# Nanobody substitutions at the interface with RsfS

The target is the ribosomal silencing factor RsfS from Coxiellaceae.

Target sequence: MMSNALVKIIINTMRKHDGLRINNFNTTILSTLADYIIICSAVSERHASTLANKIVWQMKQCGTLCFSVEGNAKSGWILIDFLDIIVHIMLPDVRNFYNLEELWSM

Starting nanobody, numbered sequentially rather than by an antibody scheme: QVQLVESGGGSVQAGGSLRLSCAASGNTFSIRQMGWFRQGPGKEREGVASILLLYSRPYYTDSVKGRFTISQDNAKNTIYLQMNSLKPEDTAMYFCAGSRKLQGDPLLAGDMDYWGRGTQVTVSS

Predicted complex (target, then binder):
């Protein structure tokens, strides 16, 4: 399945499970690390864990296994590495502090 | 097991510059964030600068913004702290630290997993 189609699946899963402030960035030109980066906010540690689990499960149903899951809900930051796609799930305060989106703003 | 070794400390006049280095060795693949912390006489250790290694994204405490620059060289597993426009209040023992976890606040010493032995920086007026 093409990475662009997988990005849509991830975004739809985030929407379905109440992920907030969903952004995605095509980084194919800007980075050799990944082709796409997707970020959303969760309202709580439990919500962040739920979002992560739903995304990993849904991608598995599409035949895509994650390479790794980093961080945890207690730190307010979960990273899911699908190699070509990196997913960030962050509590609002942690997201605002790190301001990762500035890296890909043009 | 990870070992952090700092270098580049010394004595300098106010307004001068120093460059600190921190070489990481061992199982460095597990490190997600690295940073510089400092401890002045009779004070608690405080965060100075930190870098999110995945994106080479730096963060600074307010008192050093515009004067200090953190950077990384992944080929050498090394981070640097370029310190310009040094002031006497920058005098401290400087420690390199690393974390295996994505931190909620990268400038808090809290849950850093690895620490170097430190290198002294002394700024005279």

All structures and effects on binding described here are computed predictions, not measurements.

## CDR3 and CDR2 near the target's Trp77 and Tyr98

P106F, in CDR3, is predicted to bind far worse than the starting design. The binder's Pro106 rests against target Phe97 and Tyr98, and with phenylalanine no reliable complex is obtained. The larger ring may not fit there, so proline stays.

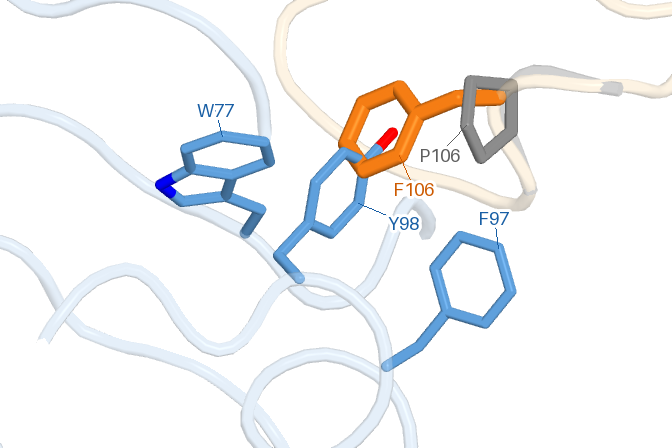
P106F overlaid on the earlier pose near target Trp77, Phe97 and Tyr98, with the old side chain gray, the new one orange and target residues blue. Each close-up shows one of several predicted models, with close polar atoms joined by dashes; the discussion ignores those that don't recur across predictions.

L54R, in CDR2, improves predicted binding and is carried forward. Leucine touches target Leu33, whereas arginine forms salt bridges with target Glu70 and Asp81 and lies against Leu79. Its long, positively charged side chain appears well matched to this acidic patch.

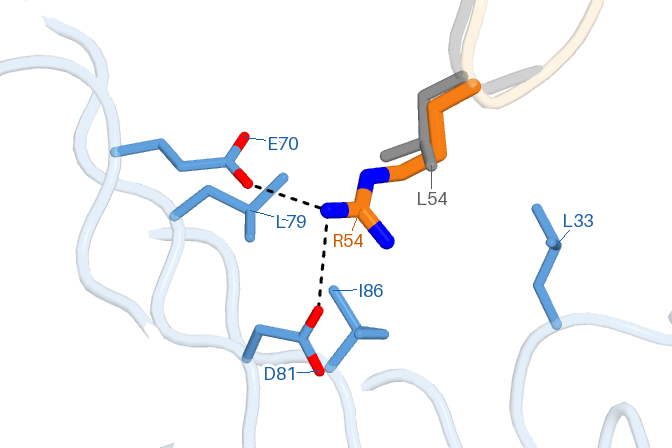
L54R with target Leu33, Glu70, Leu79, Asp81 and Ile86.

With L102I, in CDR3, the design is predicted to bind worse, and leucine is retained. Isoleucine keeps the contacts with target Glu70, Trp77 and Leu79 and adds Gly71, but the binder's Gln33 loses its hydrogen bond to target Tyr98. Branching closer to the backbone may shift the neighbouring loops.

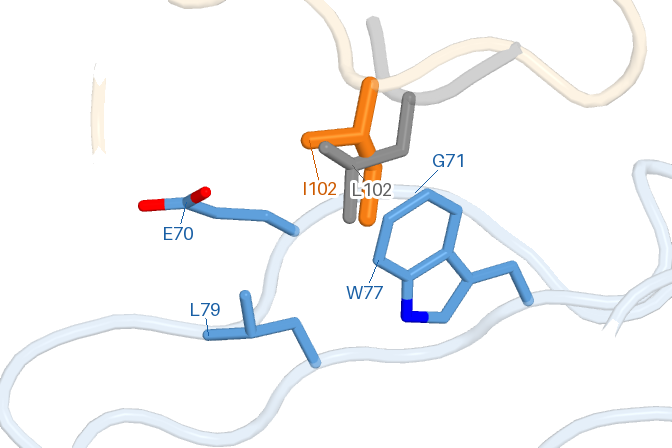
L102I with target Glu70, Gly71, Trp77 and Leu79.

Q103V/G104S is predicted to bind better and becomes the best design so far. In CDR3, valine preserves the backbone hydrogen bond to target Tyr98, and serine, like glycine, only grazes target Ser75, Val94 and Tyr98. These contacts do not explain the gain, and neither substitution can be credited alone.

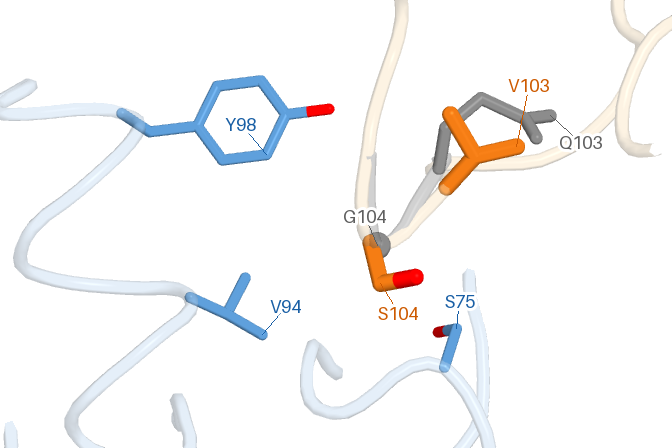
Q103V/G104S with target Ser75, Val94 and Tyr98.

## CDR1 and CDR2 at the target's acidic residues and C-terminal helix

Predicted binding weakens with R32N/R57N, which is set aside. In CDR1, Arg32 pairs with target Glu70, which asparagine scarcely reaches. In CDR2, Asn57 still touches target Leu103 but lacks the arginine's salt bridge to Glu102. Losing either charge pair, or both, could account for the decline.

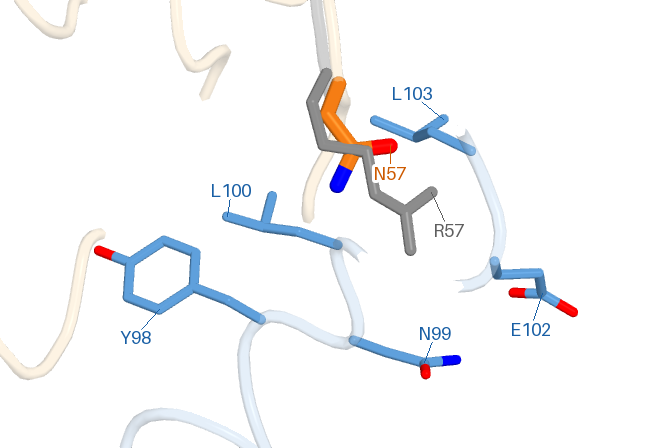
R57N with target Tyr98, Asn99, Leu100, Glu102 and Leu103.

Y55N/Y59D, in CDR2, is predicted to bind far worse, and both tyrosines stay. Tyr55 nestles among target Leu33, Ile37, His88, Leu100, Leu103 and Trp104 and hydrogen-bonds to His88. Tyr59 covers target Phe97 and Tyr98 and bonds to the Tyr98 backbone. The variant has no dependable pose, probably because small polar residues cannot supply this packing.

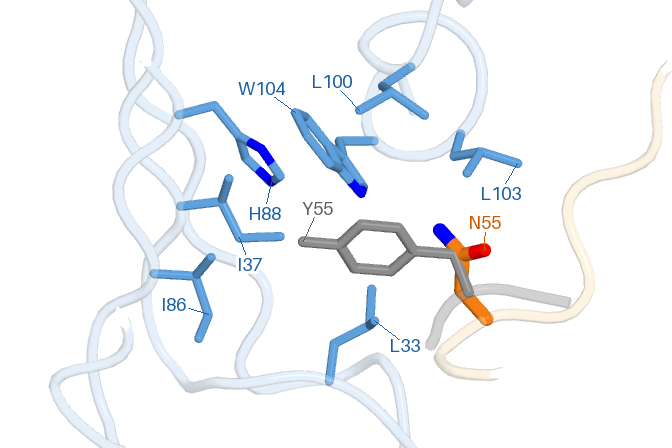
Y55N overlaid on the earlier pose among target Leu33, Ile37, His88, Leu100, Leu103 and Trp104.

## CDR3 against the target's strands and Tyr98

L102F/P106D is also predicted to bind far worse and is dropped. In the best design so far, the binder's Leu102 fits against target Glu70, Gly71, Trp77 and Leu79, with a backbone hydrogen bond to Ser75, while Pro106 meets target Phe97 and Tyr98. The variant cannot be placed with confidence. Extra bulk at 102 or a charge beside the aromatic rings could be responsible.

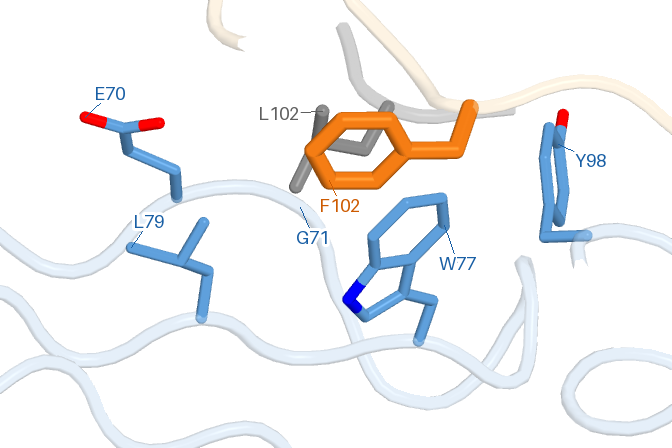
L102F with target Glu70, Gly71, Trp77, Leu79 and Tyr98.

For V103A, the prediction is worse binding, so valine remains. The backbone hydrogen bond to target Tyr98 survives, but the binder's Tyr59 loses contact with target Phe97. Valine may help indirectly by shaping CDR3 and its surroundings.

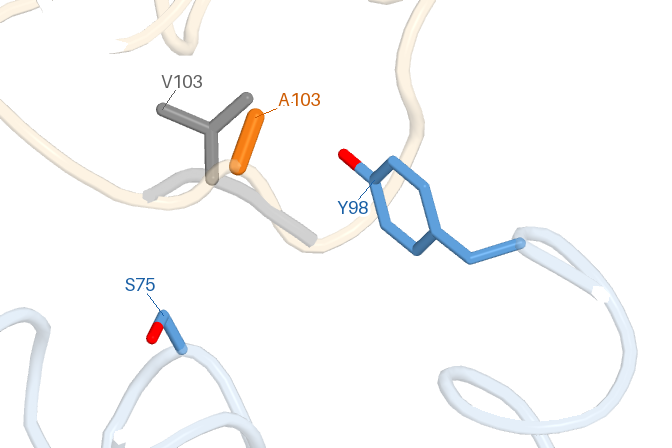
V103A with target Ser75 and Tyr98.

L102V causes a large drop in predicted binding and is not kept. Valine touches only target Trp77, giving up Glu70, Gly71, Leu79 and the backbone bond to Ser75. Together with the isoleucine result, this suggests that the site needs both the reach and the shape of leucine.

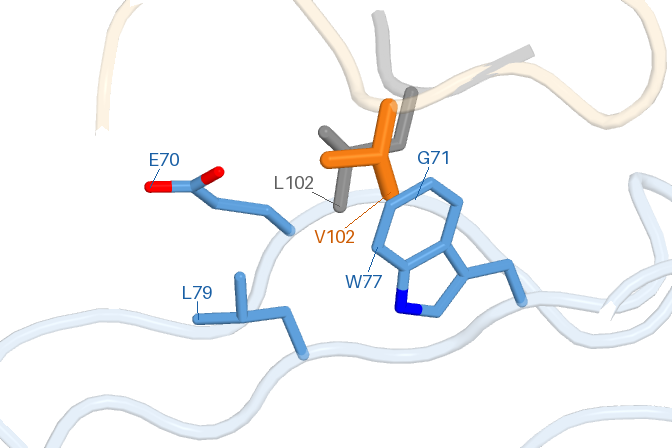
L102V with target Glu70, Gly71, Trp77 and Leu79.

## CDR1 and CDR2 around the target's Leu79 and Leu100

Q33M/R57K is predicted to bind better, and both substitutions are adopted. Met33, in CDR1, gives up the glutamine's hydrogen bond and only brushes target Tyr98. Lys57 keeps the salt bridge to target Glu102 and the contact with Leu103, adding packing against Leu100 and Glu102 and a hydrogen bond to the Tyr98 backbone. These contacts make lysine a plausible contributor, although its effect is not isolated.

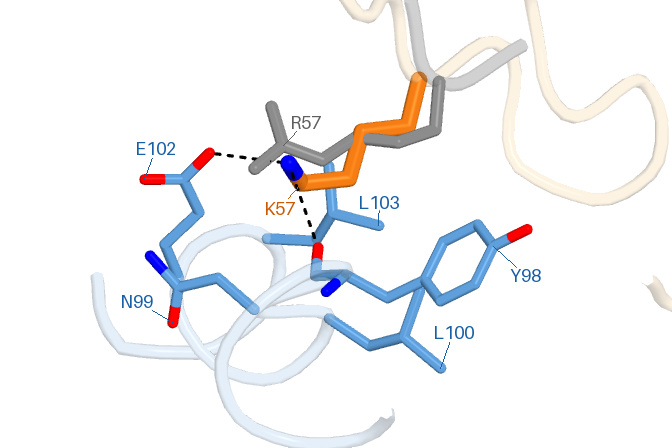
R57K with target Tyr98, Asn99, Leu100, Glu102 and Leu103.

R54S is predicted to bind far worse than the best design so far, which keeps its arginine. Serine makes no persistent contact, forfeiting the salt bridges to target Glu70 and Asp81 and the packing on Leu79. It is neutral and apparently too short to span the gap.

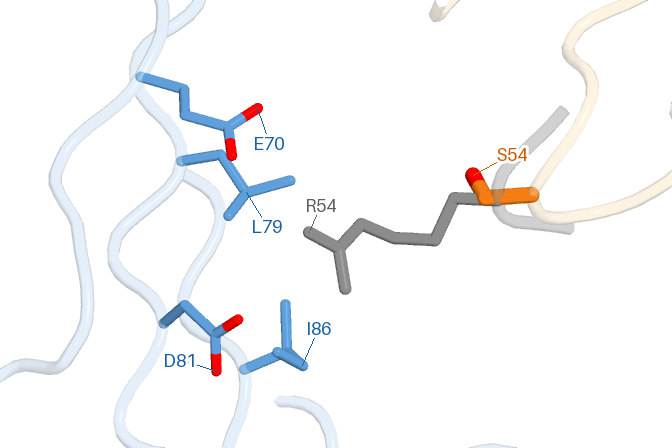
R54S with target Glu70, Leu79, Asp81 and Ile86.

Much worse binding is likewise predicted for L52S, in CDR2, and it is discarded. Leucine lies against target Trp77, whereas serine has no lasting partner, and the binder's Tyr55 also loses target Ile37. A sizeable hydrophobic residue here seems to cover the tryptophan and help seat the loop.

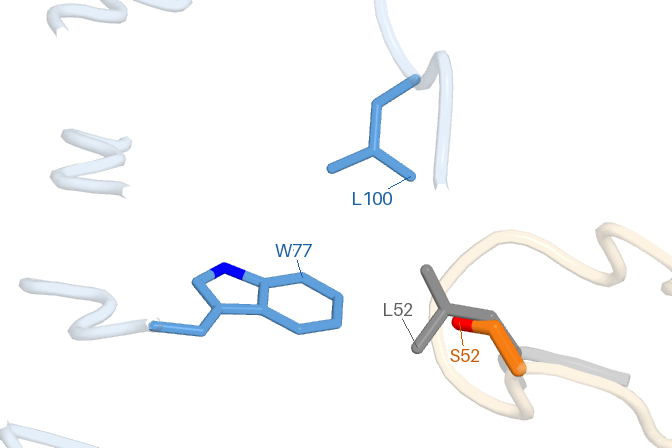
L52S with target Trp77 and Leu100.

## The target's aromatic residues and hydrophobic pocket

D105L, in CDR3, is predicted to bind worse and is left behind. Aspartate only skims target Phe97 and Tyr98, while leucine packs against Phe97. However, the binder's Tyr59 loses its own contact with that ring, and its Leu102 loses the backbone bond to target Ser75. The new contact seems to come at the expense of the surrounding fit.

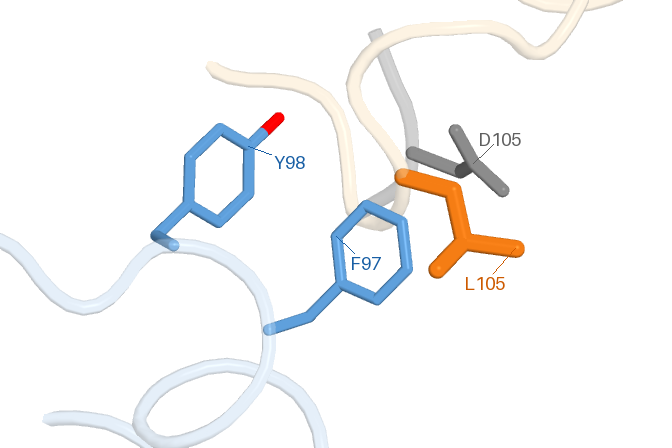
D105L with target Phe97 and Tyr98.

With Y55R, predicted binding falls sharply, so tyrosine is preserved. No credible pose remains once the ring leaves the pocket around target Ile37, His88, Leu100, Leu103 and Trp104. This single substitution shows that Tyr55 matters in its own right, probably because a flexible, charged chain suits a largely nonpolar pocket poorly.

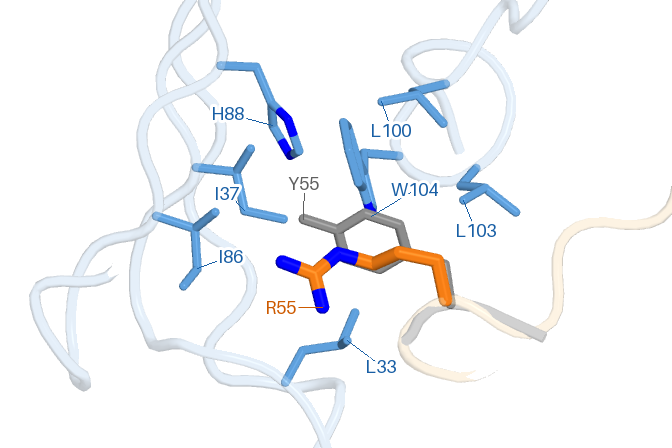
Y55R overlaid on the earlier pose among target Leu33, Ile37, His88, Leu100, Leu103 and Trp104.

D105N is predicted to bind better and gives the new best design so far. Asparagine touches target Phe97 and Tyr98 as lightly as aspartate does, so the contacts offer no explanation. Removing a negative charge may help, provided the side chain stays small and polar, as leucine does not.

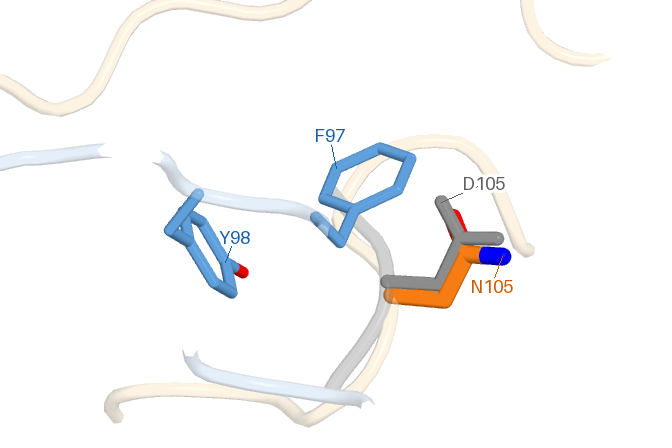
D105N with target Phe97 and Tyr98.

The L52F/P106N design is predicted to bind better and is kept. Phe52 retains target Trp77 and extends to Leu100. Asn106 gives up Phe97 but still packs on target Tyr98 and adds a backbone hydrogen bond to it. The binder's Met33 now meets target Trp77 and Tyr98, and its Asn105 settles against Phe97. The aromatic surface appears more fully covered, but the shares of the two substitutions cannot be separated.

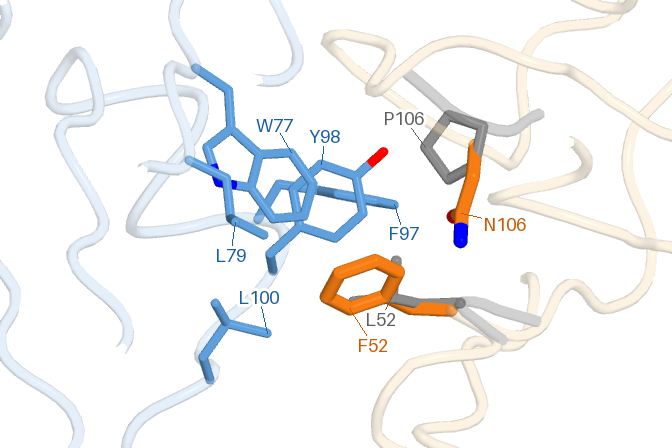
L52F/P106N with target Trp77, Leu79, Phe97, Tyr98 and Leu100.

## The whole interface

The best design overall carries Q33M/L52F/L54R/R57K/Q103V/G104S/D105N/P106N. It is predicted to bind far better than the starting nanobody, with a confidently modelled interface.

Final sequence: QVQLVESGGGSVQAGGSLRLSCAASGNTFSIRMMGWFRQGPGKEREGVASIFLRYSKPYYTDSVKGRFTISQDNAKNTIYLQMNSLKPEDTAMYFCAGSRKLVSNNLLAGDMDYWGRGTQVTVSS

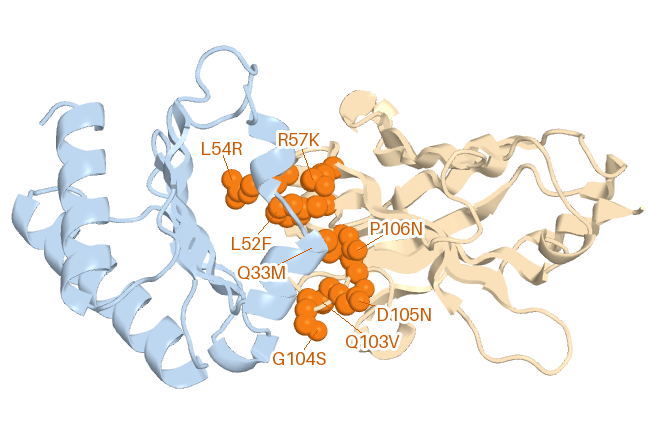
The final complex, with the target pale blue, the binder pale orange and side chains that differ from the start as orange spheres.

The predictions favor a binder with a hydrophobic core of contacts flanked by positive charges. Binder Tyr55 fills the pocket at target His88, and Tyr59 covers target Phe97 and Tyr98. Around target Trp77, the favored residues are leucine at binder position 102 and a large hydrophobic side chain at 52, joined by Met33 in the final design. Long basic side chains suit the target's acidic residues: binder Arg54 for Glu70 and Asp81, Arg32 for Glu70, and Lys57 for Glu102.

In CDR3, the predictions favor valine over alanine at 103 and asparagine over aspartate or leucine at 105. The backbones of binder Val103 and Asn106 hydrogen-bond to target Tyr98, while binder Leu107 rests on Phe97.

They disfavor serine at binder positions 52 and 54, arginine at 55, isoleucine or valine at 102, and phenylalanine at 106, as well as removing the charges at 32 and 57 together. Added hydrophobic contact is favored only where the neighbouring interactions survive.